Researcher: The target is a DUF1330 domain-containing protein from Alphaproteobacteria.

Target sequence: MAKGYIVGLITITDPEAYKPYMVQTSEIINSYGGRYLIRGGDKTVAEGEVSFDRVVVIEFDSIEKARAFYDDANYAETRKIRQNNSVGAILQVVGFDPT

Starting minibinder sequence: SEAALLAAPDEDLTPEQRRRKAVLRVKQVVPRIKALRPRAGISTLRQLVRVLKNKVEANASNPEAVALLREIIASLQASIERMSQ

Predicted starting complex, target first:
């Protein structure tokens, strides 16, 4: 079964105000069986230009799980912290299933 | 000191100290926004305006904080207008 992914391509505008989002979101992600694969690690742009400086990749057992996380009522409130203190995009991506 | 004020919890501060702390927080945010402008497309600029307008609302009782925020908002809106022509 293909995995499901939440991919964040963002820039944090207010790091202090953003901090509670990181803690609260991690708890909700864990309740849906999600796991961080990338959480703001250092990056180098090998080619092209990008408008974001932070990459987040979260893996779930399925796209349905990734979407259920995003649609969670507690996350609907918690993501307001991110939306008010960062700019960018959140993607919901179906993983490659090589079978 | 400014560092002590930024580090202190709001509940330990007087109203005047909370207003001053809020101004210092805005002064930390503004340079980050200015650094983003040169590489920002119109969608990102519009998101920055939204973020800053929400901060204006959150600081409505703090004229100094509002003035700083409105200055950068006006700059971003001018950039959006130039890109939309």
């Amino acid at each position: 079964m293909a995995k499901g992914y939440i991919v964040g391509l963002i820039t944090i505008t207010d790091p202090e105000a953003y901090k509670p989002y990181m803690v609260q979101t991690s708890e909700i992600i864990n309740s849906y069986g999600g796991r961080y694969l990338i959480r703001g690690g250092d990056k180098t742009v090998a080619e092209g230009e990008v408008s974001f400086d932070r990459v987040v990749v979260i893996e779930f057992d399925s796209i349905e799980k990734a979407r259920a996380f995003y649609d969670d009522a507690n996350y609907a409130e918690t993501r307001k912290i991110r939306q008010n203190n960062s700019v960018g995009a959140i993607l919901q991506v179906v993983g490659f299933d090589p079978t | 000191s400014e560092a002590a004020l930024l580090a202190a919890p709001d509940e330990d501060l007087t109203p005047e100290q909370r207003r001053r702390k809020a101004v210092l927080r805005v002064k930390q945010v503004v340079p980050r926004i200015k650094a983003l402008r040169p590489r920002a497309g119109i969608s990102t600029l519009r998101q920055l305006v939204r973020v800053l307008k929400n901060k204006v609302e959150a600081n409505a009782s703090n004229p100094e904080a509002v003035a700083l925020l409105r200055e950068i908002i006006a700059s971003l809106q001018a950039s959006i207008e130039r890109m939309s022509q």

Modeller: All structures and outcomes here come from comparing computed models, not from measurements.

Researcher: What does the binder mutation R25E do to target engagement?

Modeller: Engagement is probably weaker. R25, in the binder's second helix, rests against target E16, while glutamate makes no lasting contact. Placing a negative charge near another acid plausibly costs that contact. The starting design stays.

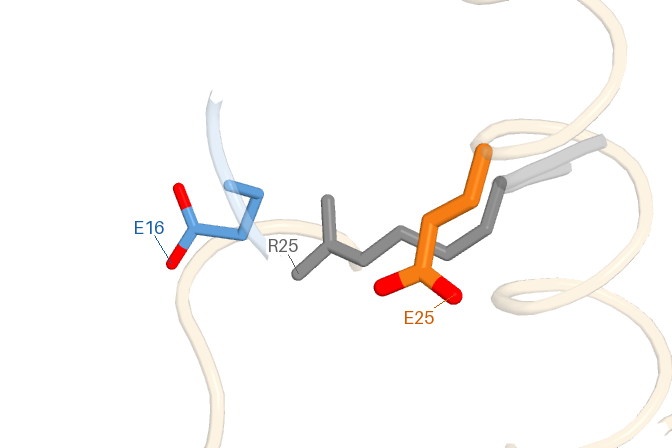
R25E near target E16, with the old side chain in gray, the new one in orange and target residues in blue. These views use one predicted model apiece and draw its polar contacts as dashes; the text follows the consensus of the predictions, so the two can differ.

Researcher: Are P31G and L36F together likely to strengthen binding?

Modeller: Yes, likely, and this becomes the best design so far. Both sit in the second helix, where position 31 has no stable target contact either way. L36 touches target T11, and the larger phenylalanine also reaches S51 and V87. Binder K55 gains a hydrogen bond to target N85. Wider coverage may help, but this variant cannot separate the mutations.

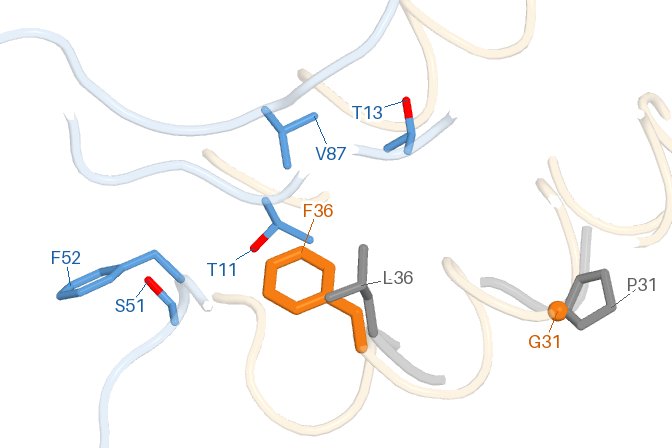
L36F and P31G, with target T11, S51 and V87.

Researcher: Would an I33H variant bind less well than the best design so far?

Modeller: Yes, far less well, by prediction. I33 lies against T13 in a target loop, and histidine loses that contact. Binder F36 trades target S51 for T13, and binder R32 gains a salt bridge to target D53, without making up the loss. This spot seems to suit a branched, nonpolar side chain, so I33 stays.

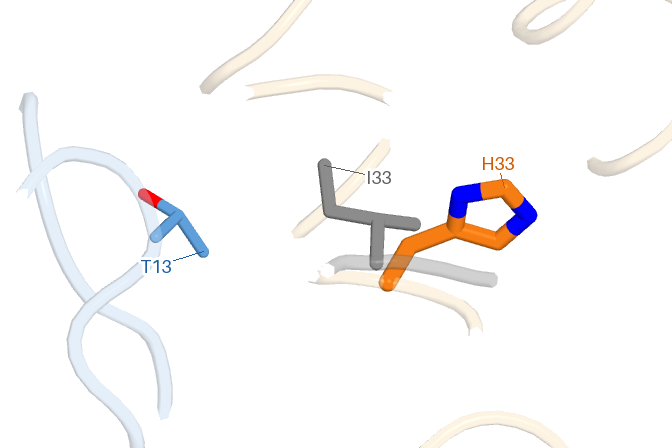
I33H beside target T13.

Researcher: What is expected from E71K?

Modeller: Probably no change in engagement. Position 71 is in the binder's fourth helix, and neither residue holds a contact with the target, which may be why reversing the charge matters little. The mutation is not kept.

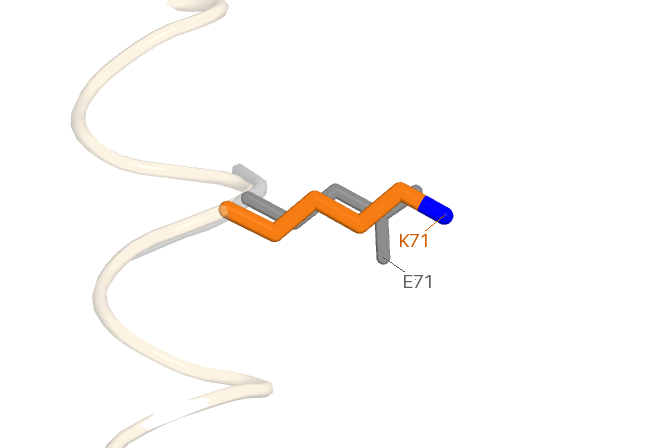
E71K, with no target residue close enough to draw.

Researcher: Is R25A with F36Q likely to improve binding?

Modeller: No, it probably weakens it greatly, and neither is kept. Alanine gives up the contact with target E16. Glutamine still touches target T11 and hydrogen-bonds to it and to the S51 backbone, but loses V87. The new polar bonds apparently cannot offset the lost contacts, though either mutation could dominate.

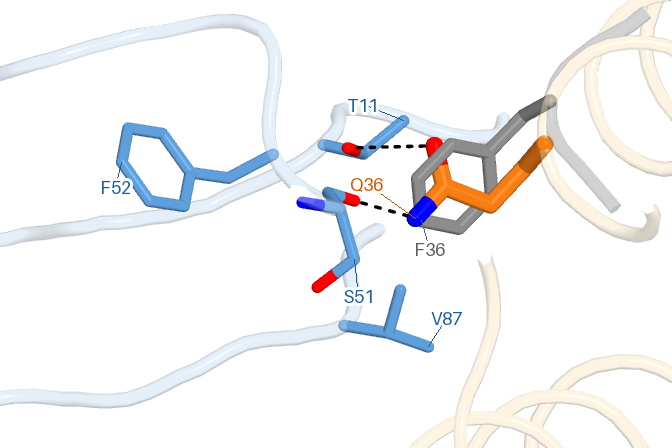
F36Q among target T11, S51, F52 and V87.

Researcher: Would A58L bind less well than the best design so far?

Modeller: No, it is predicted to bind better, and it becomes the new best. Neither residue at this third-helix position makes a lasting target contact, and binder N54 even loses its hydrogen bond to target N84, though they still touch. The contacts don't explain the gain.

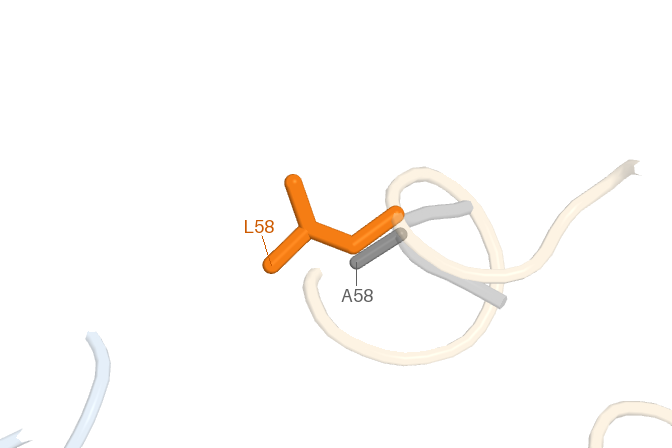
A58L, with no target residue near enough to show.

Researcher: How does the reversal F36L affect engagement?

Modeller: It probably changes little. Leucine keeps target T11 but loses S51 and V87, while binder R50 settles against target Q83. The ring's extra reach therefore seems dispensable here, which cautions against crediting it alone for the earlier gain. F36 stays.

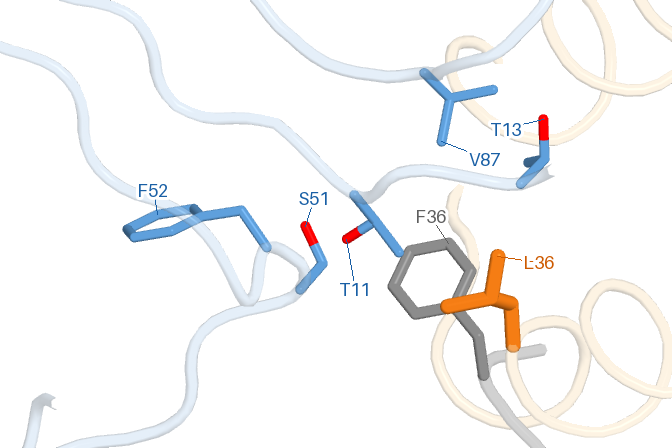
F36L with target T11, S51 and V87.

Researcher: Is F36L combined with K55S likely to strengthen binding?

Modeller: No, it probably weakens it sharply, so both are dropped. K55, in the third helix, lies against target D14, forms a salt bridge with it and hydrogen-bonds to N85. Serine does none of this. Binder R25 takes up D14, V29 replaces I33 against target T13, and R32 loses its bond to the target's I12 backbone. Since F36L alone is about neutral, losing the lysine is the likely cause.

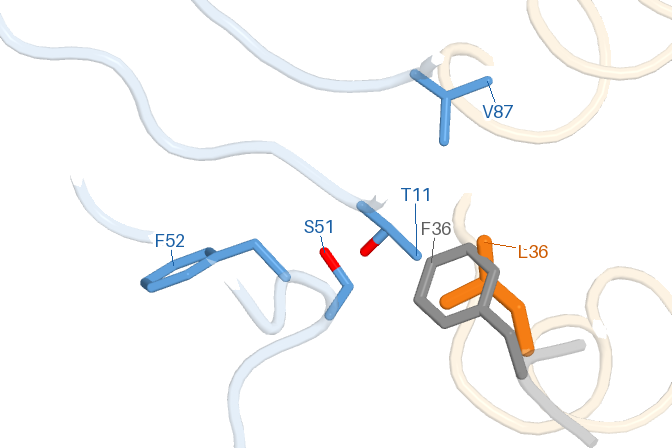
F36L near target T11, S51, F52 and V87.

Researcher: Would R32K with K55L bind less well than the best design so far?

Modeller: Yes, much less well in the model. K32 keeps arginine's hydrogen bond to the target's I12 backbone and adds a salt bridge to D53, but leaves P15. Uncharged L55 loses target D14 and N85, and again binder R25 pairs with D14 and V29 meets T13. That repeated shift points to K55, although R32K may contribute. Neither is kept.

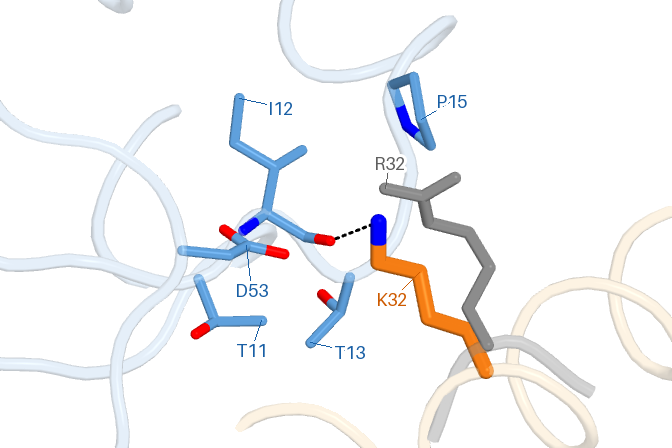
R32K with target I12, P15 and D53.

Researcher: What do R32Y and V51I do to engagement?

Modeller: It is probably far weaker, and both are set aside. Tyrosine stays against target P15 but loses the I12 backbone bond. In the third helix, isoleucine extends valine's contact with target N84 to S86, while binder N54 loses touch with N84. The missing hydrogen bond is a plausible cause, but it isn't isolated.

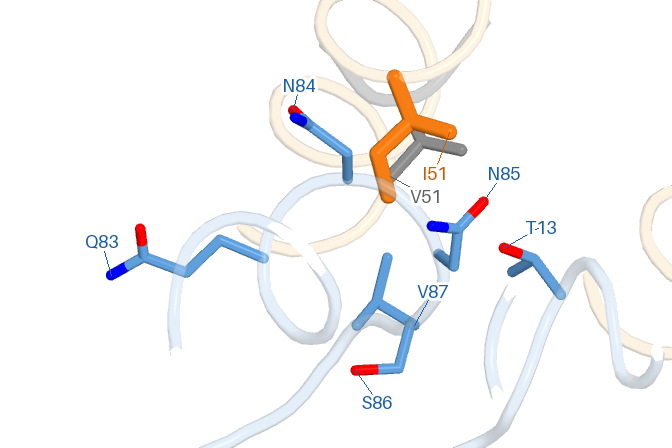
V51I near target N84, S86 and V87.

Researcher: Is V51L alone likely to strengthen binding?

Modeller: No, it is probably neutral. Leucine also touches target N84 and S86, so there seems to be room for a slightly larger aliphatic side chain, with no evident reward. V51 stays.

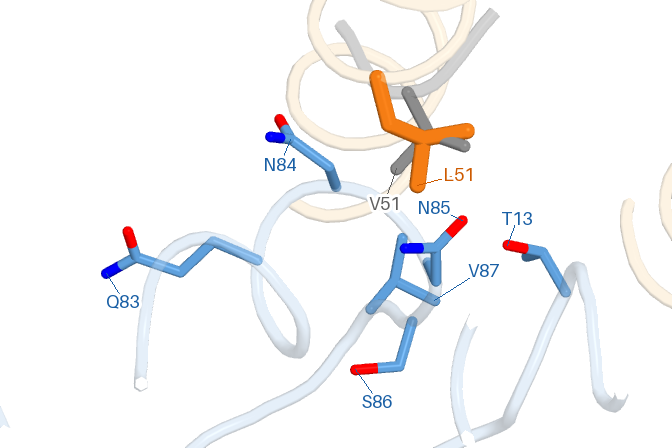
V51L near target N84, S86 and V87.

Researcher: Would Q47W with V51Q bind less well than the best design so far?

Modeller: Yes, far less well by prediction, and the model cannot place this variant reliably. In the best design so far, Q47 leans on target V87 and hydrogen-bonds to the G88 backbone, along a strand. Tryptophan may be too bulky there, and glutamine may be a poor substitute for valine against N84, but their contacts are unknown. Neither is kept.

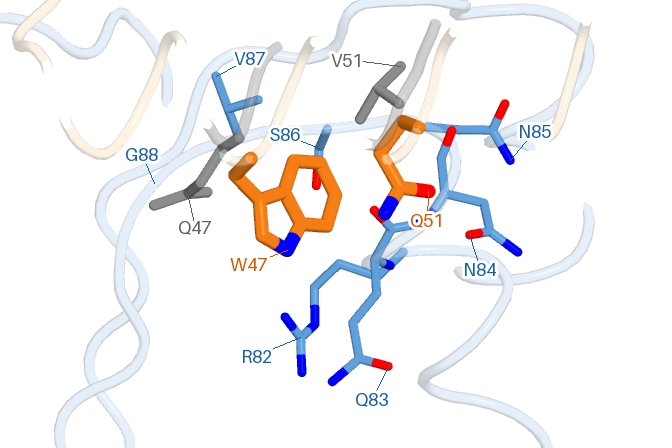
Q47W and V51Q overlaid on the earlier design's pose, with target N84, V87 and G88.

Researcher: What is the expected effect of L48N with K55L?

Modeller: Probably much weaker engagement, with no dependable binding arrangement, so both are dropped. The pair removes a nonpolar partner of target V87 and the positive charge that meets D14. Either loss could unsettle the third helix's hold on the target.

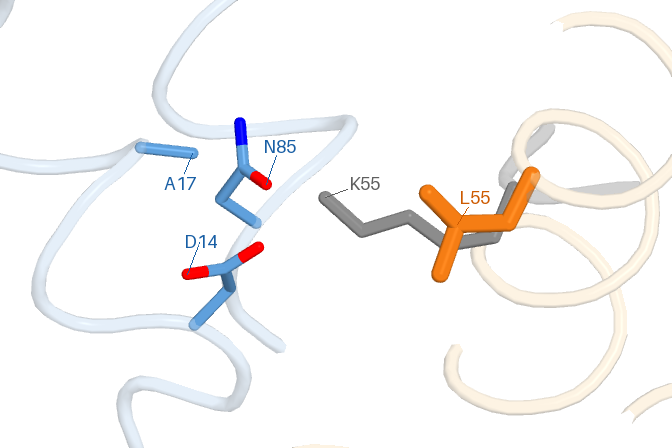
K55L overlaid on the earlier design's pose, near target D14, A17 and N85.

Researcher: Are F36A and R50I likely to improve binding?

Modeller: No, they probably weaken it. Alanine loses target T11, S51 and V87, and isoleucine cannot reproduce R50's hydrogen bond to the target's Q83 backbone. Binder R39 gains a salt bridge to target E49, which apparently doesn't compensate. Either mutation could be responsible, and neither is kept.

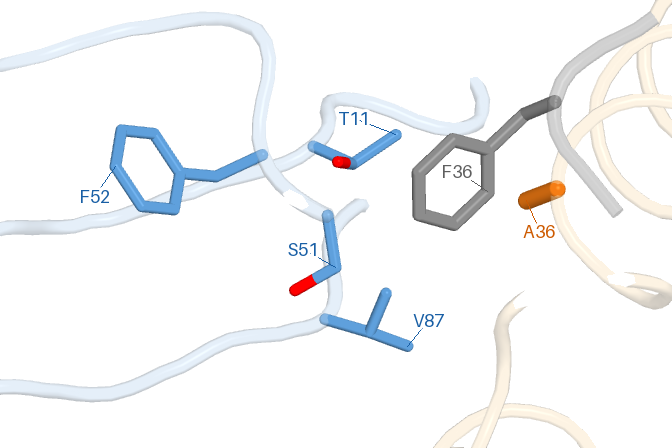
F36A with target T11, S51, F52 and V87.

Researcher: Would R50A with V51I bind less well than the best design so far?

Modeller: Yes, it is predicted to bind less well, so both are dropped. Alanine loses the bond to target Q83, while isoleucine touches N84 and S86. Because the similar V51L is about neutral, losing R50 is the likelier cause, though V51I is never tested alone.

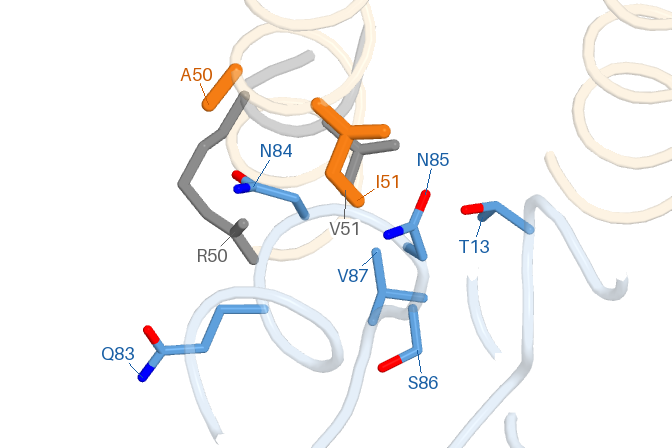
V51I and R50A, with target Q83, N84 and S86.

Researcher: How do V51H and K55F affect engagement?

Modeller: It is probably far weaker, and the binder's position becomes uncertain. Histidine puts a polar ring where valine meets target N84, and phenylalanine cannot form a salt bridge with D14. This fits the other K55 replacements, but each comes with a second mutation. Neither is kept.

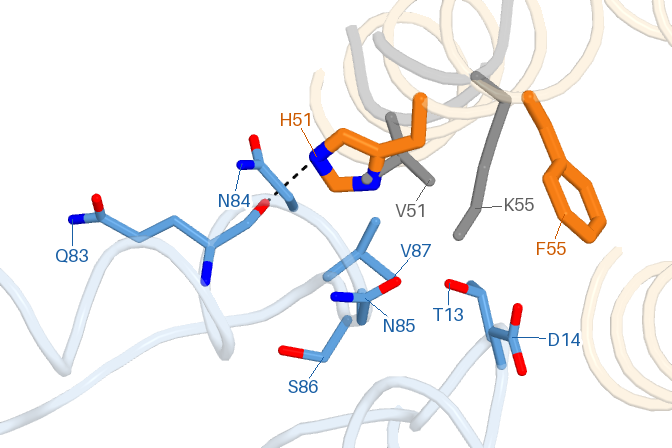
V51H and K55F overlaid on the earlier design's pose, with target D14, N84 and N85.

Researcher: Which design is best overall?

Modeller: The one carrying P31G, L36F and A58L. It is predicted to bind far better than the start, with a confidently modelled interface.

Final sequence: SEAALLAAPDEDLTPEQRRRKAVLRVKQVVGRIKAFRPRAGISTLRQLVRVLKNKVELNASNPEAVALLREIIASLQASIERMSQ

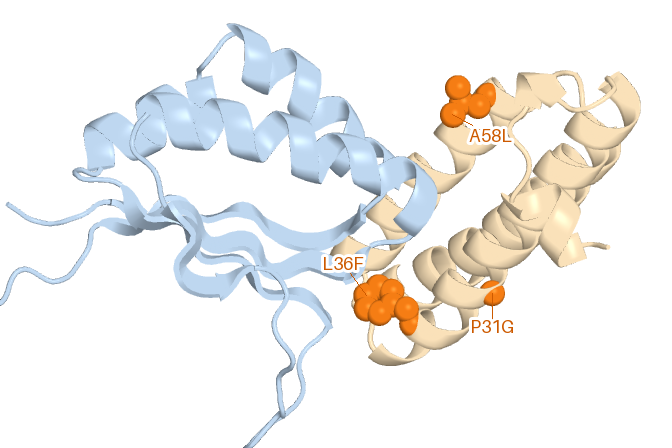
The final complex, with the target in pale blue, the binder in pale orange and side chains that differ from the start as orange spheres.

Researcher: What does this target want from a binder?

Modeller: The predictions favor two helices combining nonpolar contacts with well-placed polar ones. On the binder's second helix, they favor R25 beside target E16, R32 bonding to the I12 backbone, I33 against T13, and phenylalanine or leucine at 36 against T11. V29 rests on target D14 but is untested.

On the third helix, they favor K55 pairing with target D14 and N85, R50 and Q47 bonding to the backbone of Q83 and G88, L48 against V87, and valine or leucine at 51 against N84. Binder T44 and N54, also untested, touch V87 and N84. G31 and L58 come with predicted gains that direct contacts don't explain.

The predictions argue against an acid at 25 and histidine at 33. With less certainty, since these mutations come in pairs, they also argue against removing the positive side chains at 32, 50 or 55, putting a bulky ring at 47, shrinking 36 to alanine, or making 36, 48 or 51 polar.